Q: The target is a bacterial 5-carboxymethyl-2-hydroxymuconate isomerase: MPHLTIEYSANLPHYPEAETLTALNATLCAHPQVQDEADLKTRFIVADSFEIGTAPANRAFVHAQLRLLAGRTPEAKTELAGRIAAVLRERTPRPQGVMVQLSVEIVDMDRPSYVKERL

The starting binder is a nanobody: EVQLVESGGGLVQPGRSLTLSCAASGFTISDYLMTWYRQAPGKQRELVAFIFGESTFYADSVKGRFTISRDNAKNSIYLQMNSLRPEDTALYYCAALDVRPSRSGRYEQYWGQGTQVTVSS

Modelled complex:
């Protein structure tokens, strides 16, 4: 039931979204903690309105949140986050003169309240 | 023909060092996420380390003691294992995952046969 959302600031030009989504799915689906590849739902969201801190500096971000049903060990979560970070590090644009911050987090979803259906 | 061949395993005393090698043929490793896994008897296979581009990652149990590296000219990755402990005893596997976009939409993942590391006095 994984949901992977990657948010990035709109000042990152030519983000290779399709290639990155494919690579993220490949590395996550190869991991034992992802049992059904069709359940992995990965998407980009572009932040058109954003601010990073208070200084007048040229700054950008890319942030990934992987939502998983609760129950994985800290070690498994750390490995999943490491895989996501590696793919994003290689594919995130790094325009000259822009400080780009990369972050990844794993978030447990509540199992008893989670609903999933095929329509 | 695609192959991954691990080597460099053996029997060593605690505190000693080993270097494992994984040589790839039939594909270019620079395009792949390359991983070392290990499996001890009666345990699940666990990640040890991976390398992708300039990024490396280590399991907490080996961080600071093991180093993964890549030599693109030799089409190989290595695992330098320092300060070995009896708990590091396992069969060590090399794996390669193609994370590039595919026209077929399929992922290609290759595995080696493994090399045994035994840490015992």
């Amino acid at each position: 039931m994984p949901h992977l959302t990657i948010e990035y600031s709109a000042n990152l030009p030519h983000y290779p979204e399709a290639e990155t989504l494919t690579a993220l799915n490949a590395t996550l689906c190869a991991h034992p903690q992802v049992q059904d590849e069709a359940d992995l739902k990965t998407r980009f969201i572009v932040a058109d309105s954003f601010e990073i801190g208070t200084a007048p500096a040229n700054r950008a971000f890319v942030h990934a949140q992987l939502r998983l049903l609760a129950g994985r060990t800290p070690e498994a979560k750390t490995e999943l986050a490491g895989r996501i970070a590696a793919v994003l590090r290689e594919r995130t644009p790094r325009p000259q003169g822009v400080m780009v911050q990369l972050s990844v987090e794993i978030v447990d979803m509540d199992r008893p309240s989670y609903v999933k259906e095929r329509l | 023909e695609v192959q991954l061949v691990e080597s460099g395993g053996g029997l060593v005393q605690p505190g000693r060092s080993l270097t494992l090698s994984c040589a790839a043929s039939g594909f270019t490793i620079s395009d792949y996420l390359m991983t070392w896994y290990r499996q001890a008897p009666g345990k699940q296979r666990e990640l040890v380390a991976f390398i992708f581009g300039e990024s490396t990652f280590y399991a907490d149990s080996v961080k600071g003691r093991f180093t993964i590296s890549r030599d693109n000219a030799k089409n190989s990755i290595y695992l330098q294992m320092n300060s070995l402990r009896p708990e590091d005893t396992a069969l060590y596997y090399c794996a390669a995952l193609d994370v590039r976009p595919s026209r077929s939409g399929r992922y290609e993942q290759y595995w080696g046969q493994g090399t045994q590391v035994t840490v015992s006095s």

Where do they meet?

A: The nanobody lies across two helical stretches of the target, roughly T22 to A30 and T78 to R91. Numbering is sequential along each chain, with no antibody scheme. Every structure and outcome here is computed, and none is measured.

Q: With that design as the baseline, what does F50Q/V99W do?

A: F50, in CDR2, rests on target G82, R83 and A86, and V99, in CDR3, on target A23. The design ranks far lower, with no reliable pose. Losing the ring or crowding position 99 could be responsible, but the pair cannot tell us which.

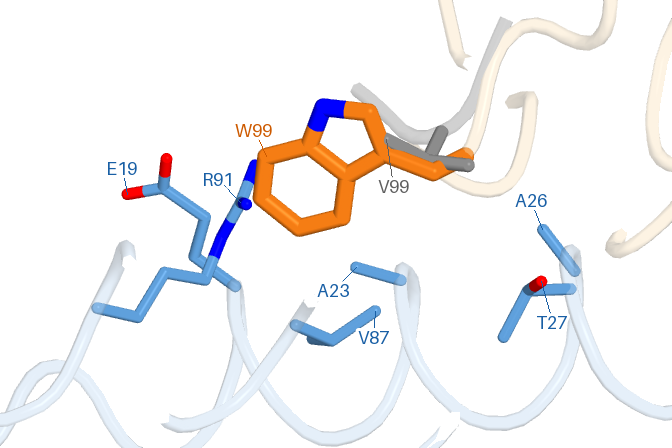
V99W overlaid on the baseline pose near target A23, A26 and T27, with the old side chain gray, the new one orange and target residues blue. Only one of the repeated predictions is pictured each time, with dashes for its possible hydrogen bonds; the text counts only contacts that most of the models share.

Q: What about F52T?

A: F52, in CDR2, covers target A86, V87 and E90. The predicted effect is strongly negative, and the binder's placement becomes uncertain. Threonine is probably too small to cover that patch.

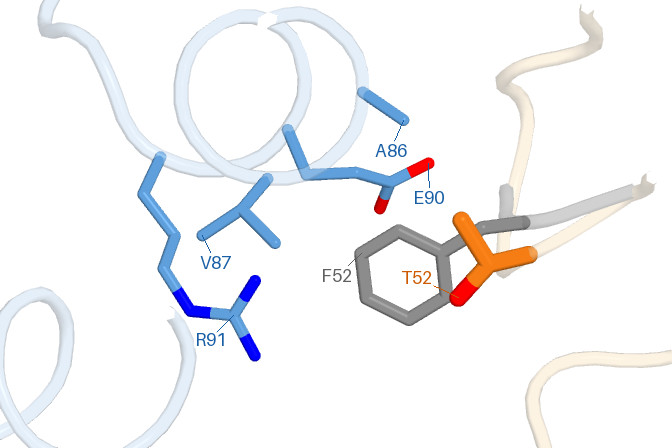
F52T beside target A86, V87, E90 and R91.

Q: And D98V?

A: D98, in CDR3, only grazes target A26. This design comes out far behind, without a dependable pose. So slight a contact doesn't explain that; perhaps aspartate supports the loop's shape.

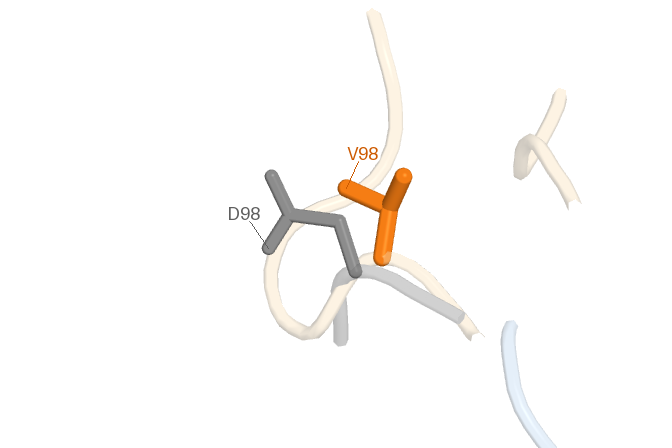
D98V overlaid on the baseline pose, with no target residue close enough to draw.

Q: How does F57V/Y107R fare?

A: F57, in CDR2, lies against target T78, E79 and G82, and Y107, in CDR3, against target N25, A26 and C29. The design is expected to be a much weaker binder and has no clear placement. It removes a ring from each helix's contact area, and either loss might matter.

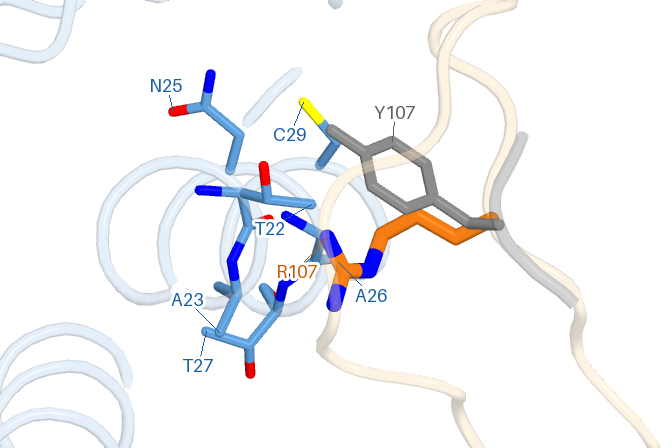
Y107R overlaid on the baseline pose near target N25, A26 and C29.

Q: What happens with F50R/F57W?

A: These phenylalanines together span target T78, E79, G82, R83 and A86. The design ranks far lower, and its pose is unreliable. Arginine may be repelled by target R83, or tryptophan may be too bulky.

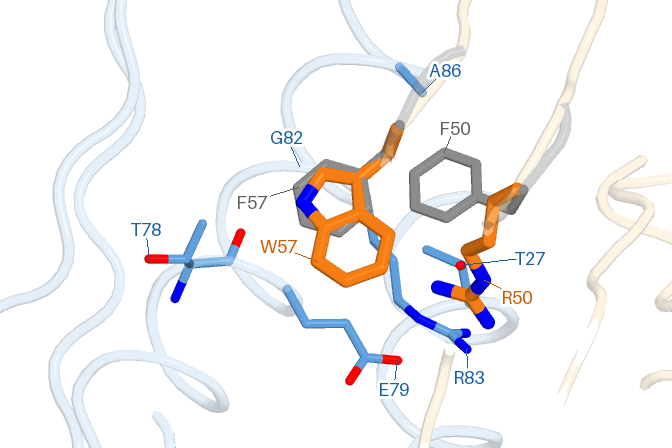
F50R/F57W overlaid on the baseline pose near target E79, G82, R83 and A86.

Q: And F52V?

A: This replaces the ring over target A86, V87 and E90. It falls far behind in the prediction, with no settled pose. Valine is nonpolar but about threonine's size, so hydrophobicity alone seems insufficient here.

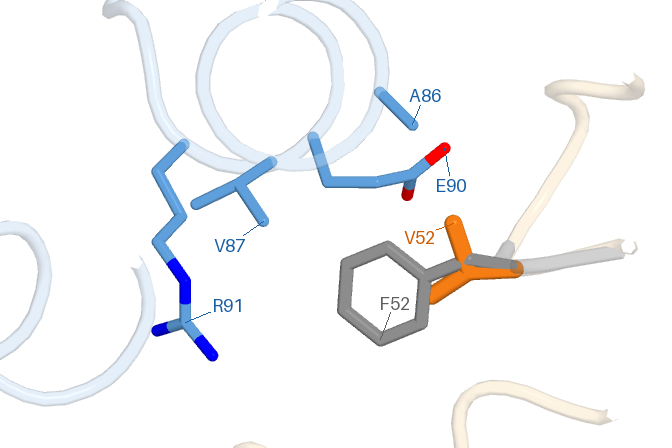
F52V beside target A86, V87, E90 and R91.

Q: What does Y107I do?

A: The tyrosine touches target N25, A26 and C29. This design ranks higher and becomes the baseline. I107 sits against target C29 and A30, while binder P101 loses its contact with target E19. A compact aliphatic side chain may suit those small, nonpolar residues better.

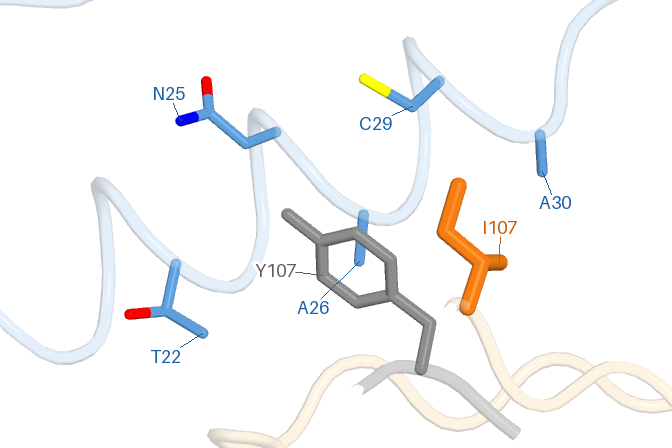
Y107I beside target N25, A26, C29 and A30.

Q: How about I107F?

A: The isoleucine meets target C29 and A30. The predicted effect is negative, so I107 stays. F107 touches target A26 instead, and binder P101 regains target E19. With both tyrosine and phenylalanine behind isoleucine, the ring looks a likelier problem than the hydroxyl.

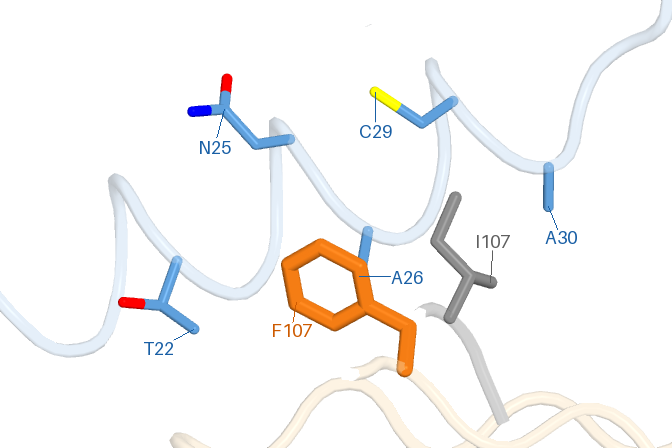
I107F beside target A26, C29 and A30.

Q: And F52S/S55M?

A: F52 covers target A86, V87 and E90; its CDR2 neighbor S55 touches target A86 and R89 and hydrogen-bonds to the latter. The design ranks far lower and cannot be placed reliably. Methionine's side chain cannot replace that hydrogen bond well, though the single changes at 52 suggest that losing the ring could suffice.

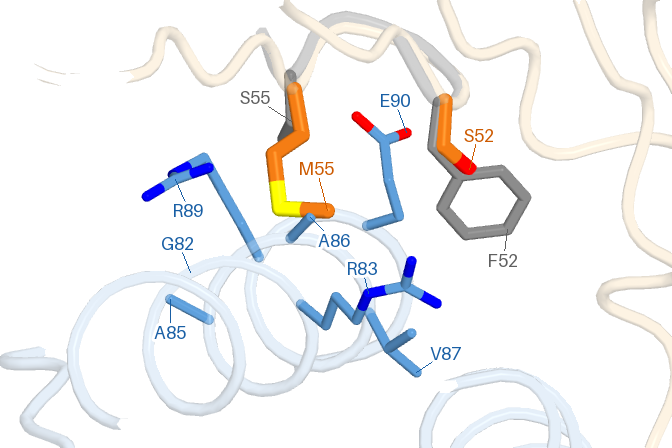
F52S/S55M overlaid on the baseline pose near target A86, V87, R89 and E90.

Q: What about F50N alone?

A: F50 lies over target G82, R83 and A86. A much weaker binder is expected, with no trustworthy pose. Glycine and alanine leave a shallow surface that a ring probably covers better than a small polar group. That fits the designs containing F50Q and F50R too.

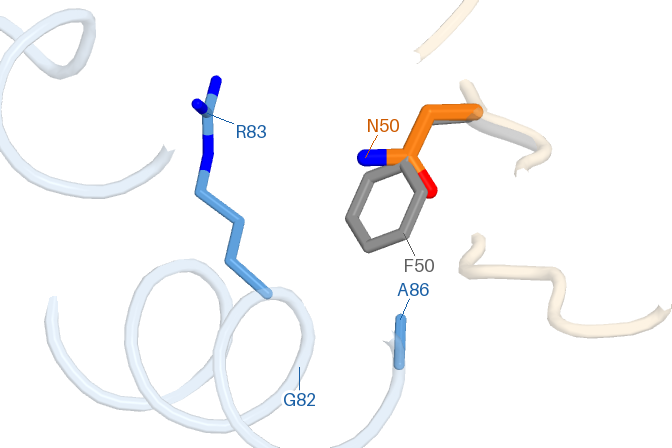
F50N overlaid on the baseline pose near target G82, R83 and A86.

Q: How does V99L/R103P fare?

A: In this baseline, V99 touches target A23 and A26, while R103, also in CDR3, has no consistent target contact. The design comes out ahead in the prediction, and both changes carry forward. L99 keeps valine's contacts and adds target T27; P103 makes no steady contact either. Binder I107 loses target A30. Leucine's reach may help, or proline may stiffen the loop, but neither is isolated.

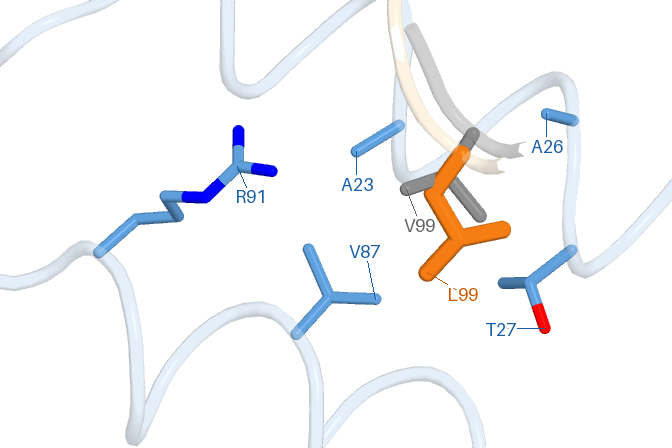
V99L beside target A23, A26 and T27.

Q: What does I107F do on this baseline?

A: Here I107 rests on target C29. The design ranks lower, and isoleucine stays. Phenylalanine again trades target C29 for A26, suggesting the same poorer fit despite the altered loop.

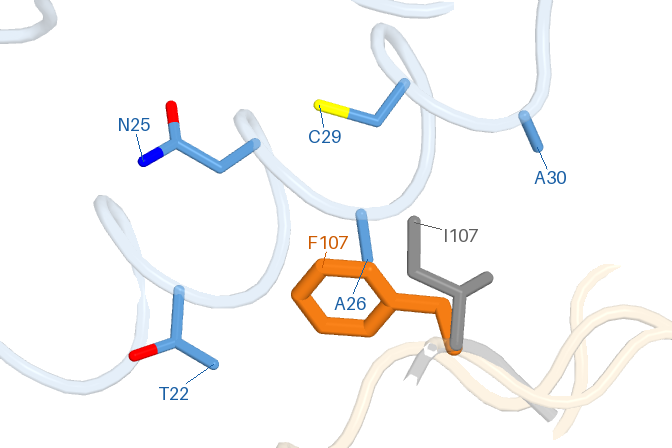
I107F near target N25, A26 and C29.

Q: And P101Y?

A: P101, in CDR3, now touches target T22. The ranking is essentially unchanged, so the baseline keeps proline. Tyrosine touches the same residue, and its extra bulk apparently adds little.

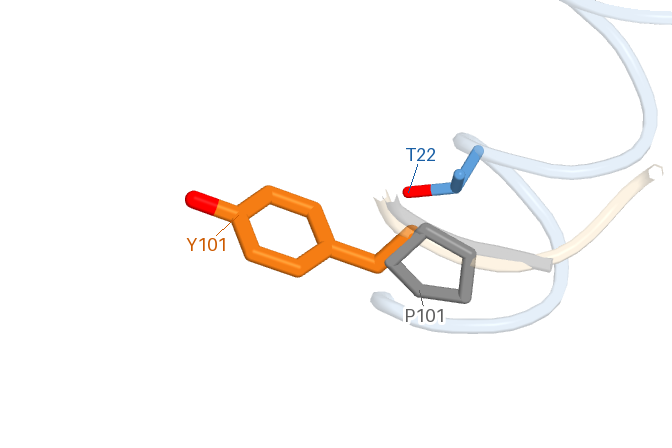
P101Y beside target T22.

Q: What happens with Q109E?

A: Q109, in CDR3, just brushes target A30. The predicted effect is strongly negative. The pose shifts, and E109 has no lasting target contact. The contacts don't account for so large a drop, though the new charge might disturb the loop.

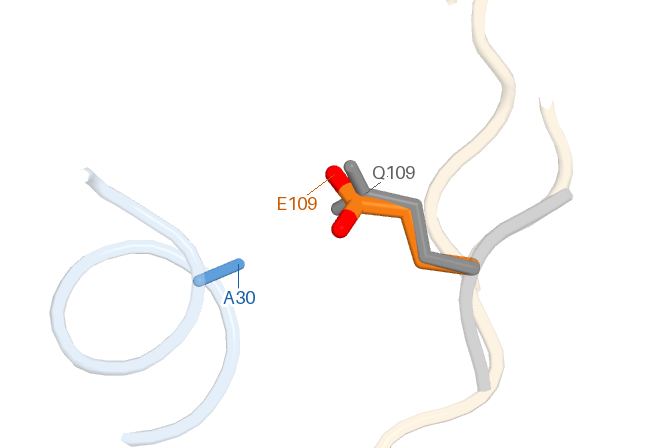
Q109E beside target A30.

Q: How about F52W/F57K?

A: F52 sits on target A86, V87 and E90, and F57 on target T78, E79 and G82. The design comes out far behind, its placement uncertain. Tryptophan may overfill one patch, or lysine may cover the other poorly; their effects cannot be separated.

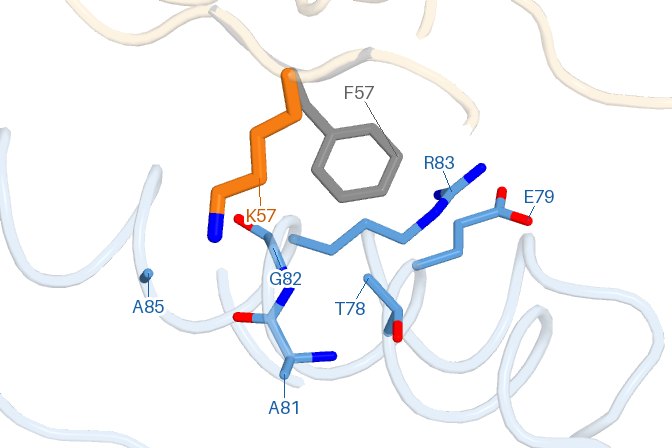
F57K overlaid on the baseline pose near target T78, E79 and G82.

Q: And L33F?

A: L33, in CDR1, makes only glancing contact with target T27. The design ranks higher and becomes the baseline. F33 lies against target R83, while binder S55 stops packing against target R89 but keeps its hydrogen bond. The ring plausibly offers arginine a broad face to rest on.

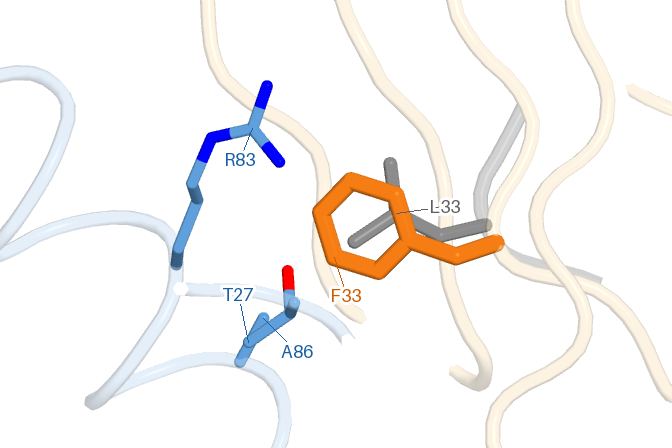
L33F beside target T27, R83 and A86.

Q: Which design ranks highest overall?

A: The one carrying L33F/V99L/R103P/Y107I. It is expected to be a much stronger binder than the start, and its interface is predicted with confidence.

Its sequence is: EVQLVESGGGLVQPGRSLTLSCAASGFTISDYFMTWYRQAPGKQRELVAFIFGESTFYADSVKGRFTISRDNAKNSIYLQMNSLRPEDTALYYCAALDLRPSPSGRIEQYWGQGTQVTVSS

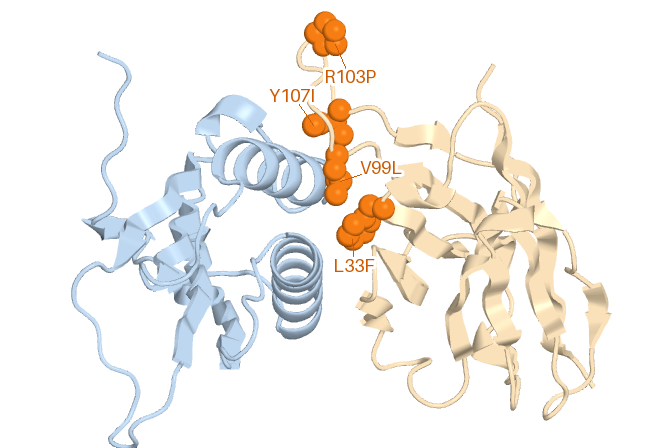
The whole final complex, with the target pale blue, the binder pale orange and side chains that differ from the start as orange spheres.

Q: So what does this target want from a binder?

A: Along the target helix from T78 to R91, the predictions favor phenylalanines at binder positions 33, 50 and 52, each supported by single changes. Binder F57 packs there too, though it only changes in pairs. Around these rings, binder Y37 and S55 hydrogen-bond to target R83 and R89 respectively, and binder L47 touches target E79.

Against the other helix, they favor aliphatic CDR3 side chains: isoleucine at 107, and leucine at 99 when accompanied by P103. The unchanged binder L97 covers target T27 and A30, and position 101 accepts proline or tyrosine.

The predictions argue against small or polar replacements at binder positions 50 and 52, and against aromatic rings at 107. They also disfavor D98V and Q109E, so a residue that hardly meets the target is not necessarily free to change.